How do you grip a helical surface that offers mostly small side chains? That is the problem at this site on a PE family protein, where alanines, valines and leucines lie between charged and polar residues. The binder, a 121-residue nanobody, has both kinds of chemistry to deal with.

Target sequence: MSAVPQNANDVVLQLSRLSRELDERTKDLNEADVAAVNAREAAKLAEAQEFLKAEGSVDARKCKAIVATPELRLAAEVAEAGVRGLQRTIRTLQTRIDVGRTYGATIRSEAALAGSGVHGA

Starting nanobody: DVQLVESGGGLVQPGGSLRLSCAASGFTSSSAYMGWFRQAPGKEREFIGTILLKSGFTWYAVSEKGRFTISRDNSKNTLYLQMNSLRPEDTAVYYCARISFGRNVLPELYWGQGTLVTVSS

All structures and changes in binding here are computed, with none measured. Numbering is sequential along each chain and follows no antibody scheme. Each mutant is built from and compared with the parent, meaning the best design so far, and its mutations are kept only where I say so.

## F57Y

Binder F57, in CDR2, rests against target R25, L86 and T89. Adding a hydroxyl leaves predicted binding about the same, so the parent stays. Y57 still touches R25 and L86, though not T89, which suggests that the shared ring does most of the work.

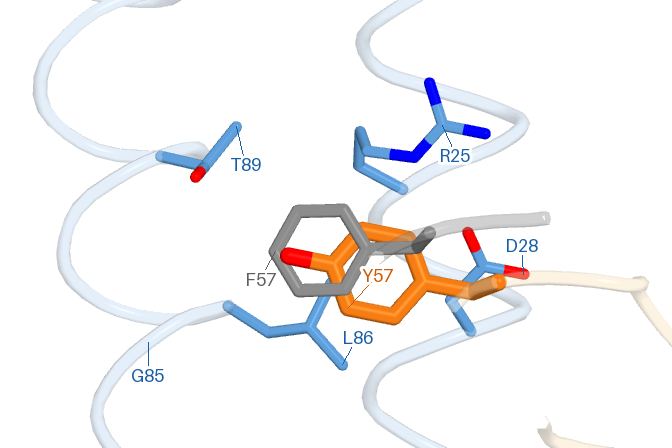
F57Y near target R25, L86 and T89, with the old side chain gray, the new one orange and target residues blue. These views use one predicted model apiece and draw its polar contacts as dashes; the discussion ignores those that don't recur across predictions.

## K54R

K54, also in CDR2, forms a salt bridge with target E31. With arginine, predicted affinity rises, and this mutant becomes the parent. R54 pairs with target E24, D28 and E31, probably because its broad guanidinium group can serve carboxylates on successive helical turns better than lysine's single amine.

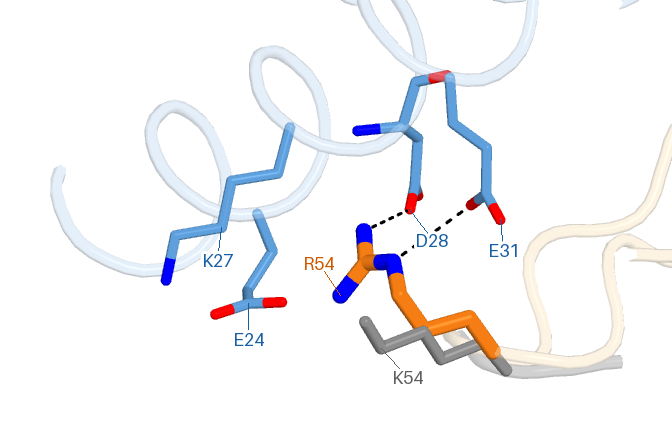
K54R beside target E24, K27, D28 and E31.

## P107W

In CDR3, P107 sits against target A39 and A42. The tryptophan mutant is expected to be a weaker binder. W107 keeps both contacts and adds target N38, L72 and A75, so the contacts alone don't explain the result. The rigid indole may simply be awkward to accommodate.

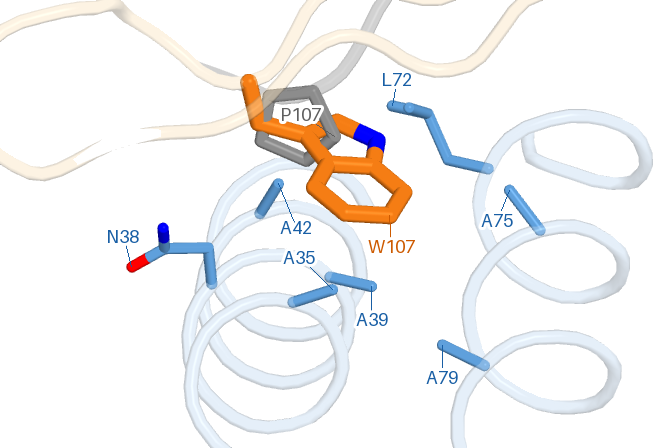
P107W among target N38, A39, A42, L72 and A75.

## P107M

The same proline, next to target A39 and A42, now becomes methionine. Predicted binding is stronger, and P107M joins K54R in the parent. M107 keeps both alanines and reaches target L72 and A75, while binder R45 gains a salt bridge to target E71. Tryptophan reaches this patch too, so methionine's advantage is likely its slimmer, more flexible shape.

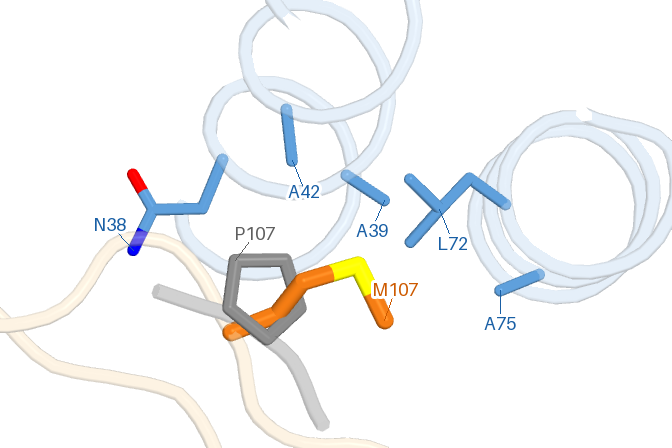
P107M with target A39, A42, L72 and A75.

## Y33S/S55N

Y33 in CDR1 lies against target A35 and A79, and S55 in CDR2 hydrogen bonds to target D28. Changing both makes predicted affinity fall sharply. The nanobody can no longer be placed reliably, so there are no new contacts to read. Uncovering the alanines or disturbing the hydrogen bond could each be responsible.

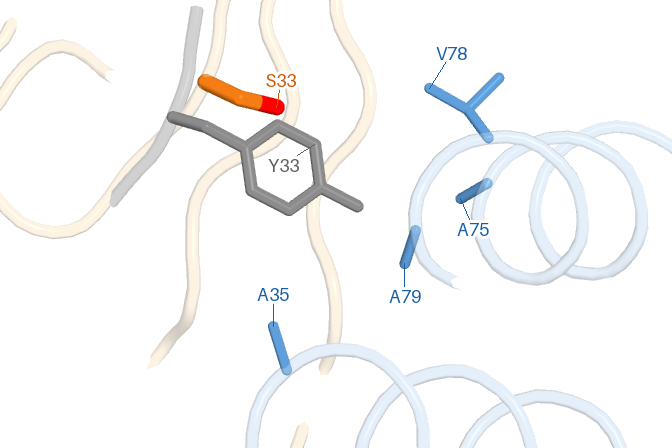
Y33S with target A35, A75, V78 and A79.

## S31Y/I99L

S31 in CDR1 only grazes target E31, while I99 in CDR3 contacts target A75. Predicted binding is much weaker for the double mutant. Y31 now leans on E31 and L99 still meets A75, but binder L52 loses E31, and R54 loses target K27 and its hydrogen bond to the E24 backbone. The tyrosine may crowd CDR2, though the leucine cannot be ruled out.

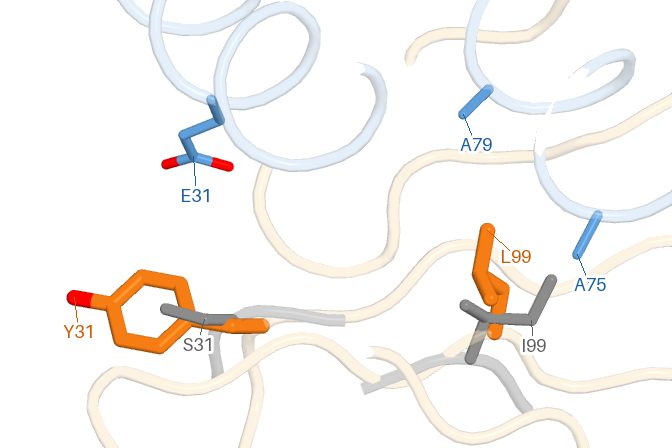
S31Y/I99L alongside target E31, A75 and A79.

## S55K/F57V

This pair replaces S55, the hydrogen bond partner of target D28, and F57, which in this parent covers target R25, G85, L86 and T89. The result is expected to be a far weaker binder, and its position on the target is uncertain. Lysine may be too long for serine's place and valine too short for the ring's, but their effects can't be separated here.

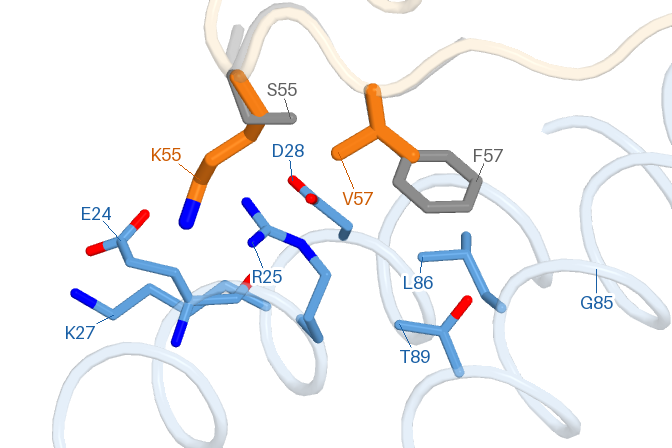
S55K/F57V laid onto the parent's pose, near target R25, D28, G85, L86 and T89.

## F57G

Glycine removes the whole side chain that spans target R25, G85, L86 and T89. Predicted affinity falls steeply, and no dependable binding arrangement emerges. Target G85 has no side chain, so it plausibly leaves a flat spot that suits a ring. Glycine may also loosen the binder's loop.

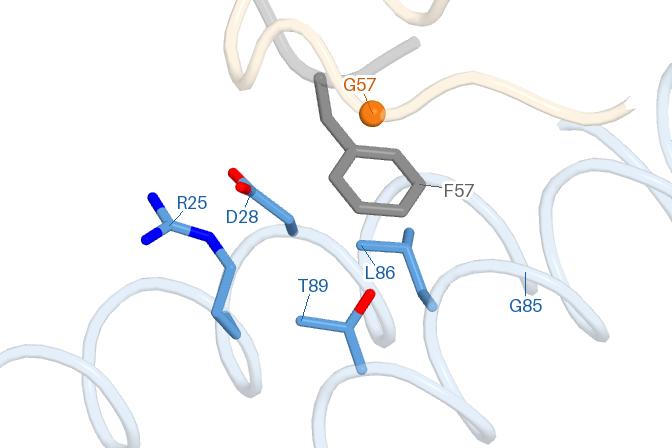
F57G opposite target R25, G85, L86 and T89.

## R54K

R54 bridges to target E24, D28 and E31, touches K27 and hydrogen bonds to the E24 backbone. Restoring lysine, now with M107 present, makes predicted binding much weaker. K54 holds no consistent contact, not even the E31 salt bridge it has in the starting design. This supports the idea that arginine's shape and hydrogen bonding matter beyond its charge.

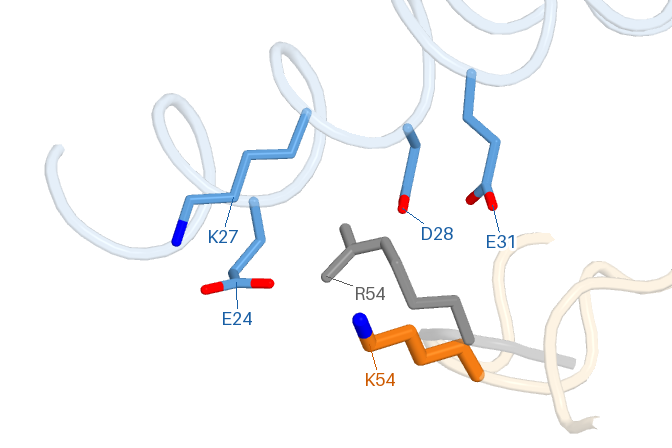
R54K facing target E24, K27, D28 and E31.

## L106Q

L106 in CDR3 lies along target N38, E41 and A42, and its backbone hydrogen bonds to N38. With glutamine, predicted affinity falls. Q106 finds no lasting partner, and neighboring M107 loses target L72. A polar amide probably gains less than leucine from lying against this helix.

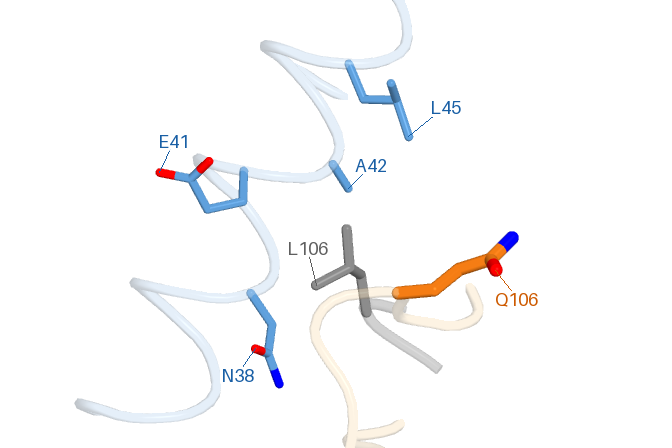
L106Q near target N38, E41, A42 and L45.

## F57M

Here a flexible hydrophobic chain replaces the F57 ring over target R25, G85, L86 and T89. Predicted binding is far weaker, and the modelled complex is too uncertain to interpret. Hydrophobicity alone seems insufficient at a position where only the aromatic residues fare well.

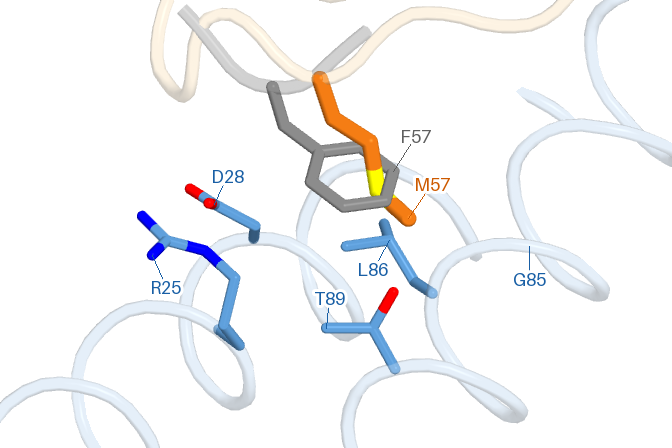
F57M with target R25, G85, L86 and T89.

## L106V

Valine shortens L106, which contacts target N38, E41 and A42. This mutant is expected to be a weaker binder. Like glutamine, V106 keeps no stable contact, including the backbone hydrogen bond to N38. Together they suggest that the position needs both reach and a nonpolar tip.

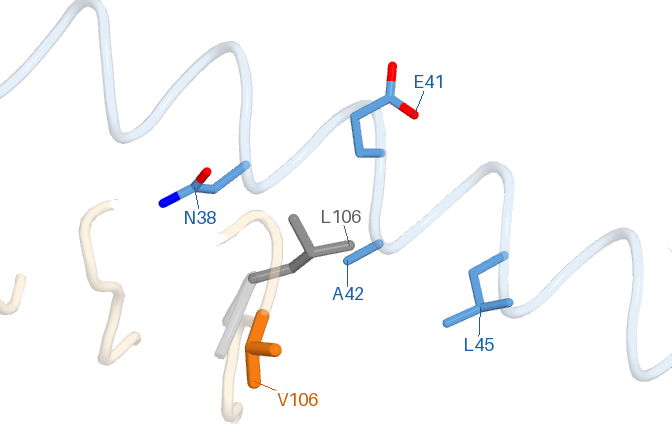
L106V beside target N38, E41, A42 and L45.

## F101Y

F101 in CDR3 presses against target E31 and A35. Tyrosine leaves predicted affinity essentially unchanged, and the parent keeps F101. Y101 retains only A35, and binder L106 loses its hold on target N38. The contacts don't show why these losses cost so little.

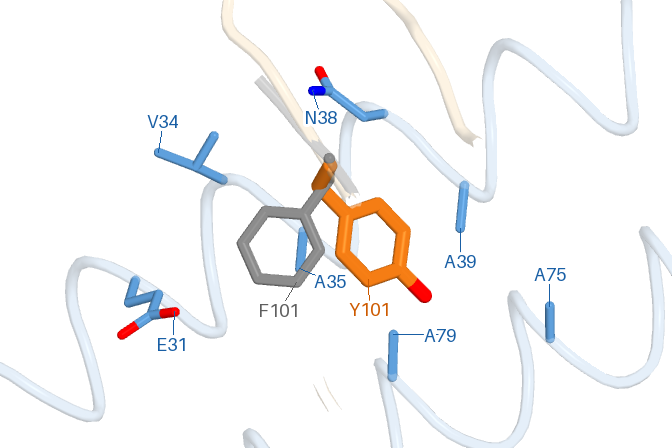
F101Y among target E31, V34, A35 and N38.

## L52I/I99N

L52 in CDR2 touches target D28 and E31, and I99 touches target A75. With both mutated, predicted affinity falls a long way. I52 keeps only D28, and N99 leaves A75 and just brushes target A35. Binder R54 and W59 also lose their hydrogen bonds to the target backbone. Altered branching at 52, a polar group at 99, or both may shift how the nanobody sits.

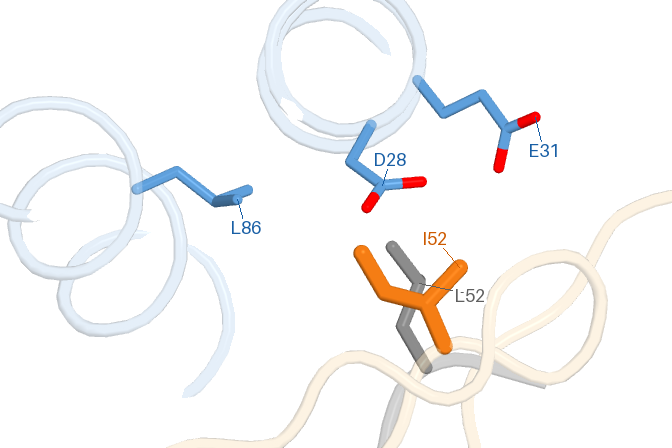
L52I near target D28, E31 and L86.

## F57Y/L109I

F57 covers target R25, G85, L86 and T89, while L109 in CDR3 meets target E71. Predicted binding is stronger, and both mutations pass into the parent. Y57 touches R25 and L86 and hydrogen bonds to T89, and I109 stays on E71. Binder F101 and M107 gain target V34 and A35 respectively, although the salt bridges from R45 to target E71 and from R54 to target E31 disappear.

The new hydrogen bond may help, but F57Y alone makes little difference in the starting design and L109I is never tested alone. The credit belongs to the pair.

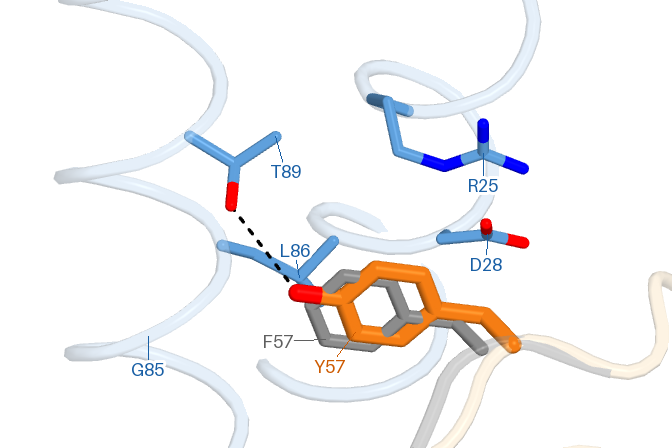
F57Y alongside target R25, G85, L86 and T89.

## Y33T/F101R

Y33 now contacts target A35 and hydrogen bonds to the A75 backbone, while F101 covers target E31, V34 and A35. Replacing both gives weaker predicted binding, so the parent stands. T33 has no persistent contact and R101 only skims target N38. Binder L106 loses its hydrogen bond to N38, though R54 regains its salt bridge to E31. Lost aromatic cover around A35 is a likely cause, with neither mutation isolated.

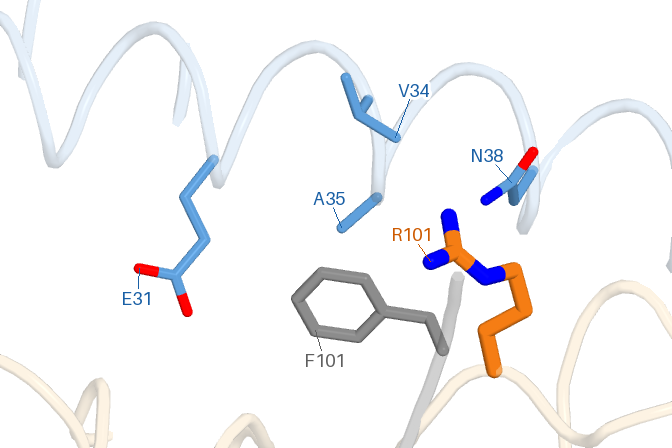
F101R with target E31, V34, A35 and N38.

## What the predictions favor

The best design is K54R/F57Y/P107M/L109I. It is expected to be a much stronger binder than the starting nanobody, and its interface is modelled with confidence.

Final sequence: DVQLVESGGGLVQPGGSLRLSCAASGFTSSSAYMGWFRQAPGKEREFIGTILLRSGYTWYAVSEKGRFTISRDNSKNTLYLQMNSLRPEDTAVYYCARISFGRNVLMEIYWGQGTLVTVSS

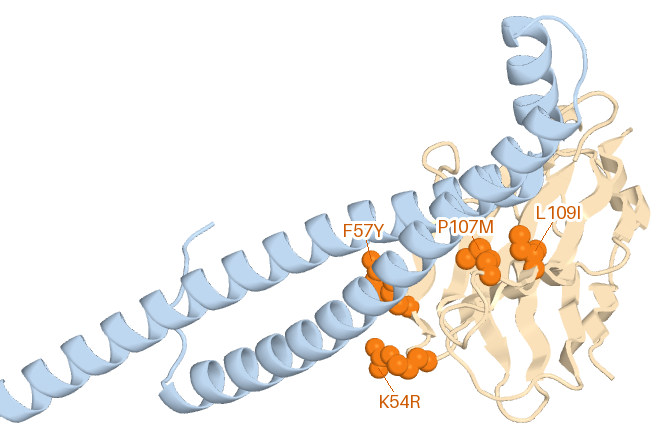
The final complex, with the target pale blue, the binder pale orange and the side chains that differ from the start as orange spheres.

In CDR2, the predictions favor arginine at 54, facing the target's acidic E24 and D28, and an aromatic ring at 57, by target R25, L86 and T89. Tyrosine there does best when paired with isoleucine at 109. In CDR3, they favor nonpolar side chains with enough reach: leucine at 106 along target N38, E41 and A42, and flexible methionine at 107 around target A39.

Rings at binder 33 and 101 cover target A35 and look worth keeping, as do L52, S55 and I99, although that evidence comes from double mutants. Binder F37, F47, T50 and W59 surround target V78, and W111 hydrogen bonds to target E71, but none of these is varied.

The predictions argue against lysine at 54, a nonaromatic residue at 57, a shorter or polar one at 106, and tryptophan at 107. On this surface, matching a side chain's shape appears to matter more than simply supplying charge or bulk.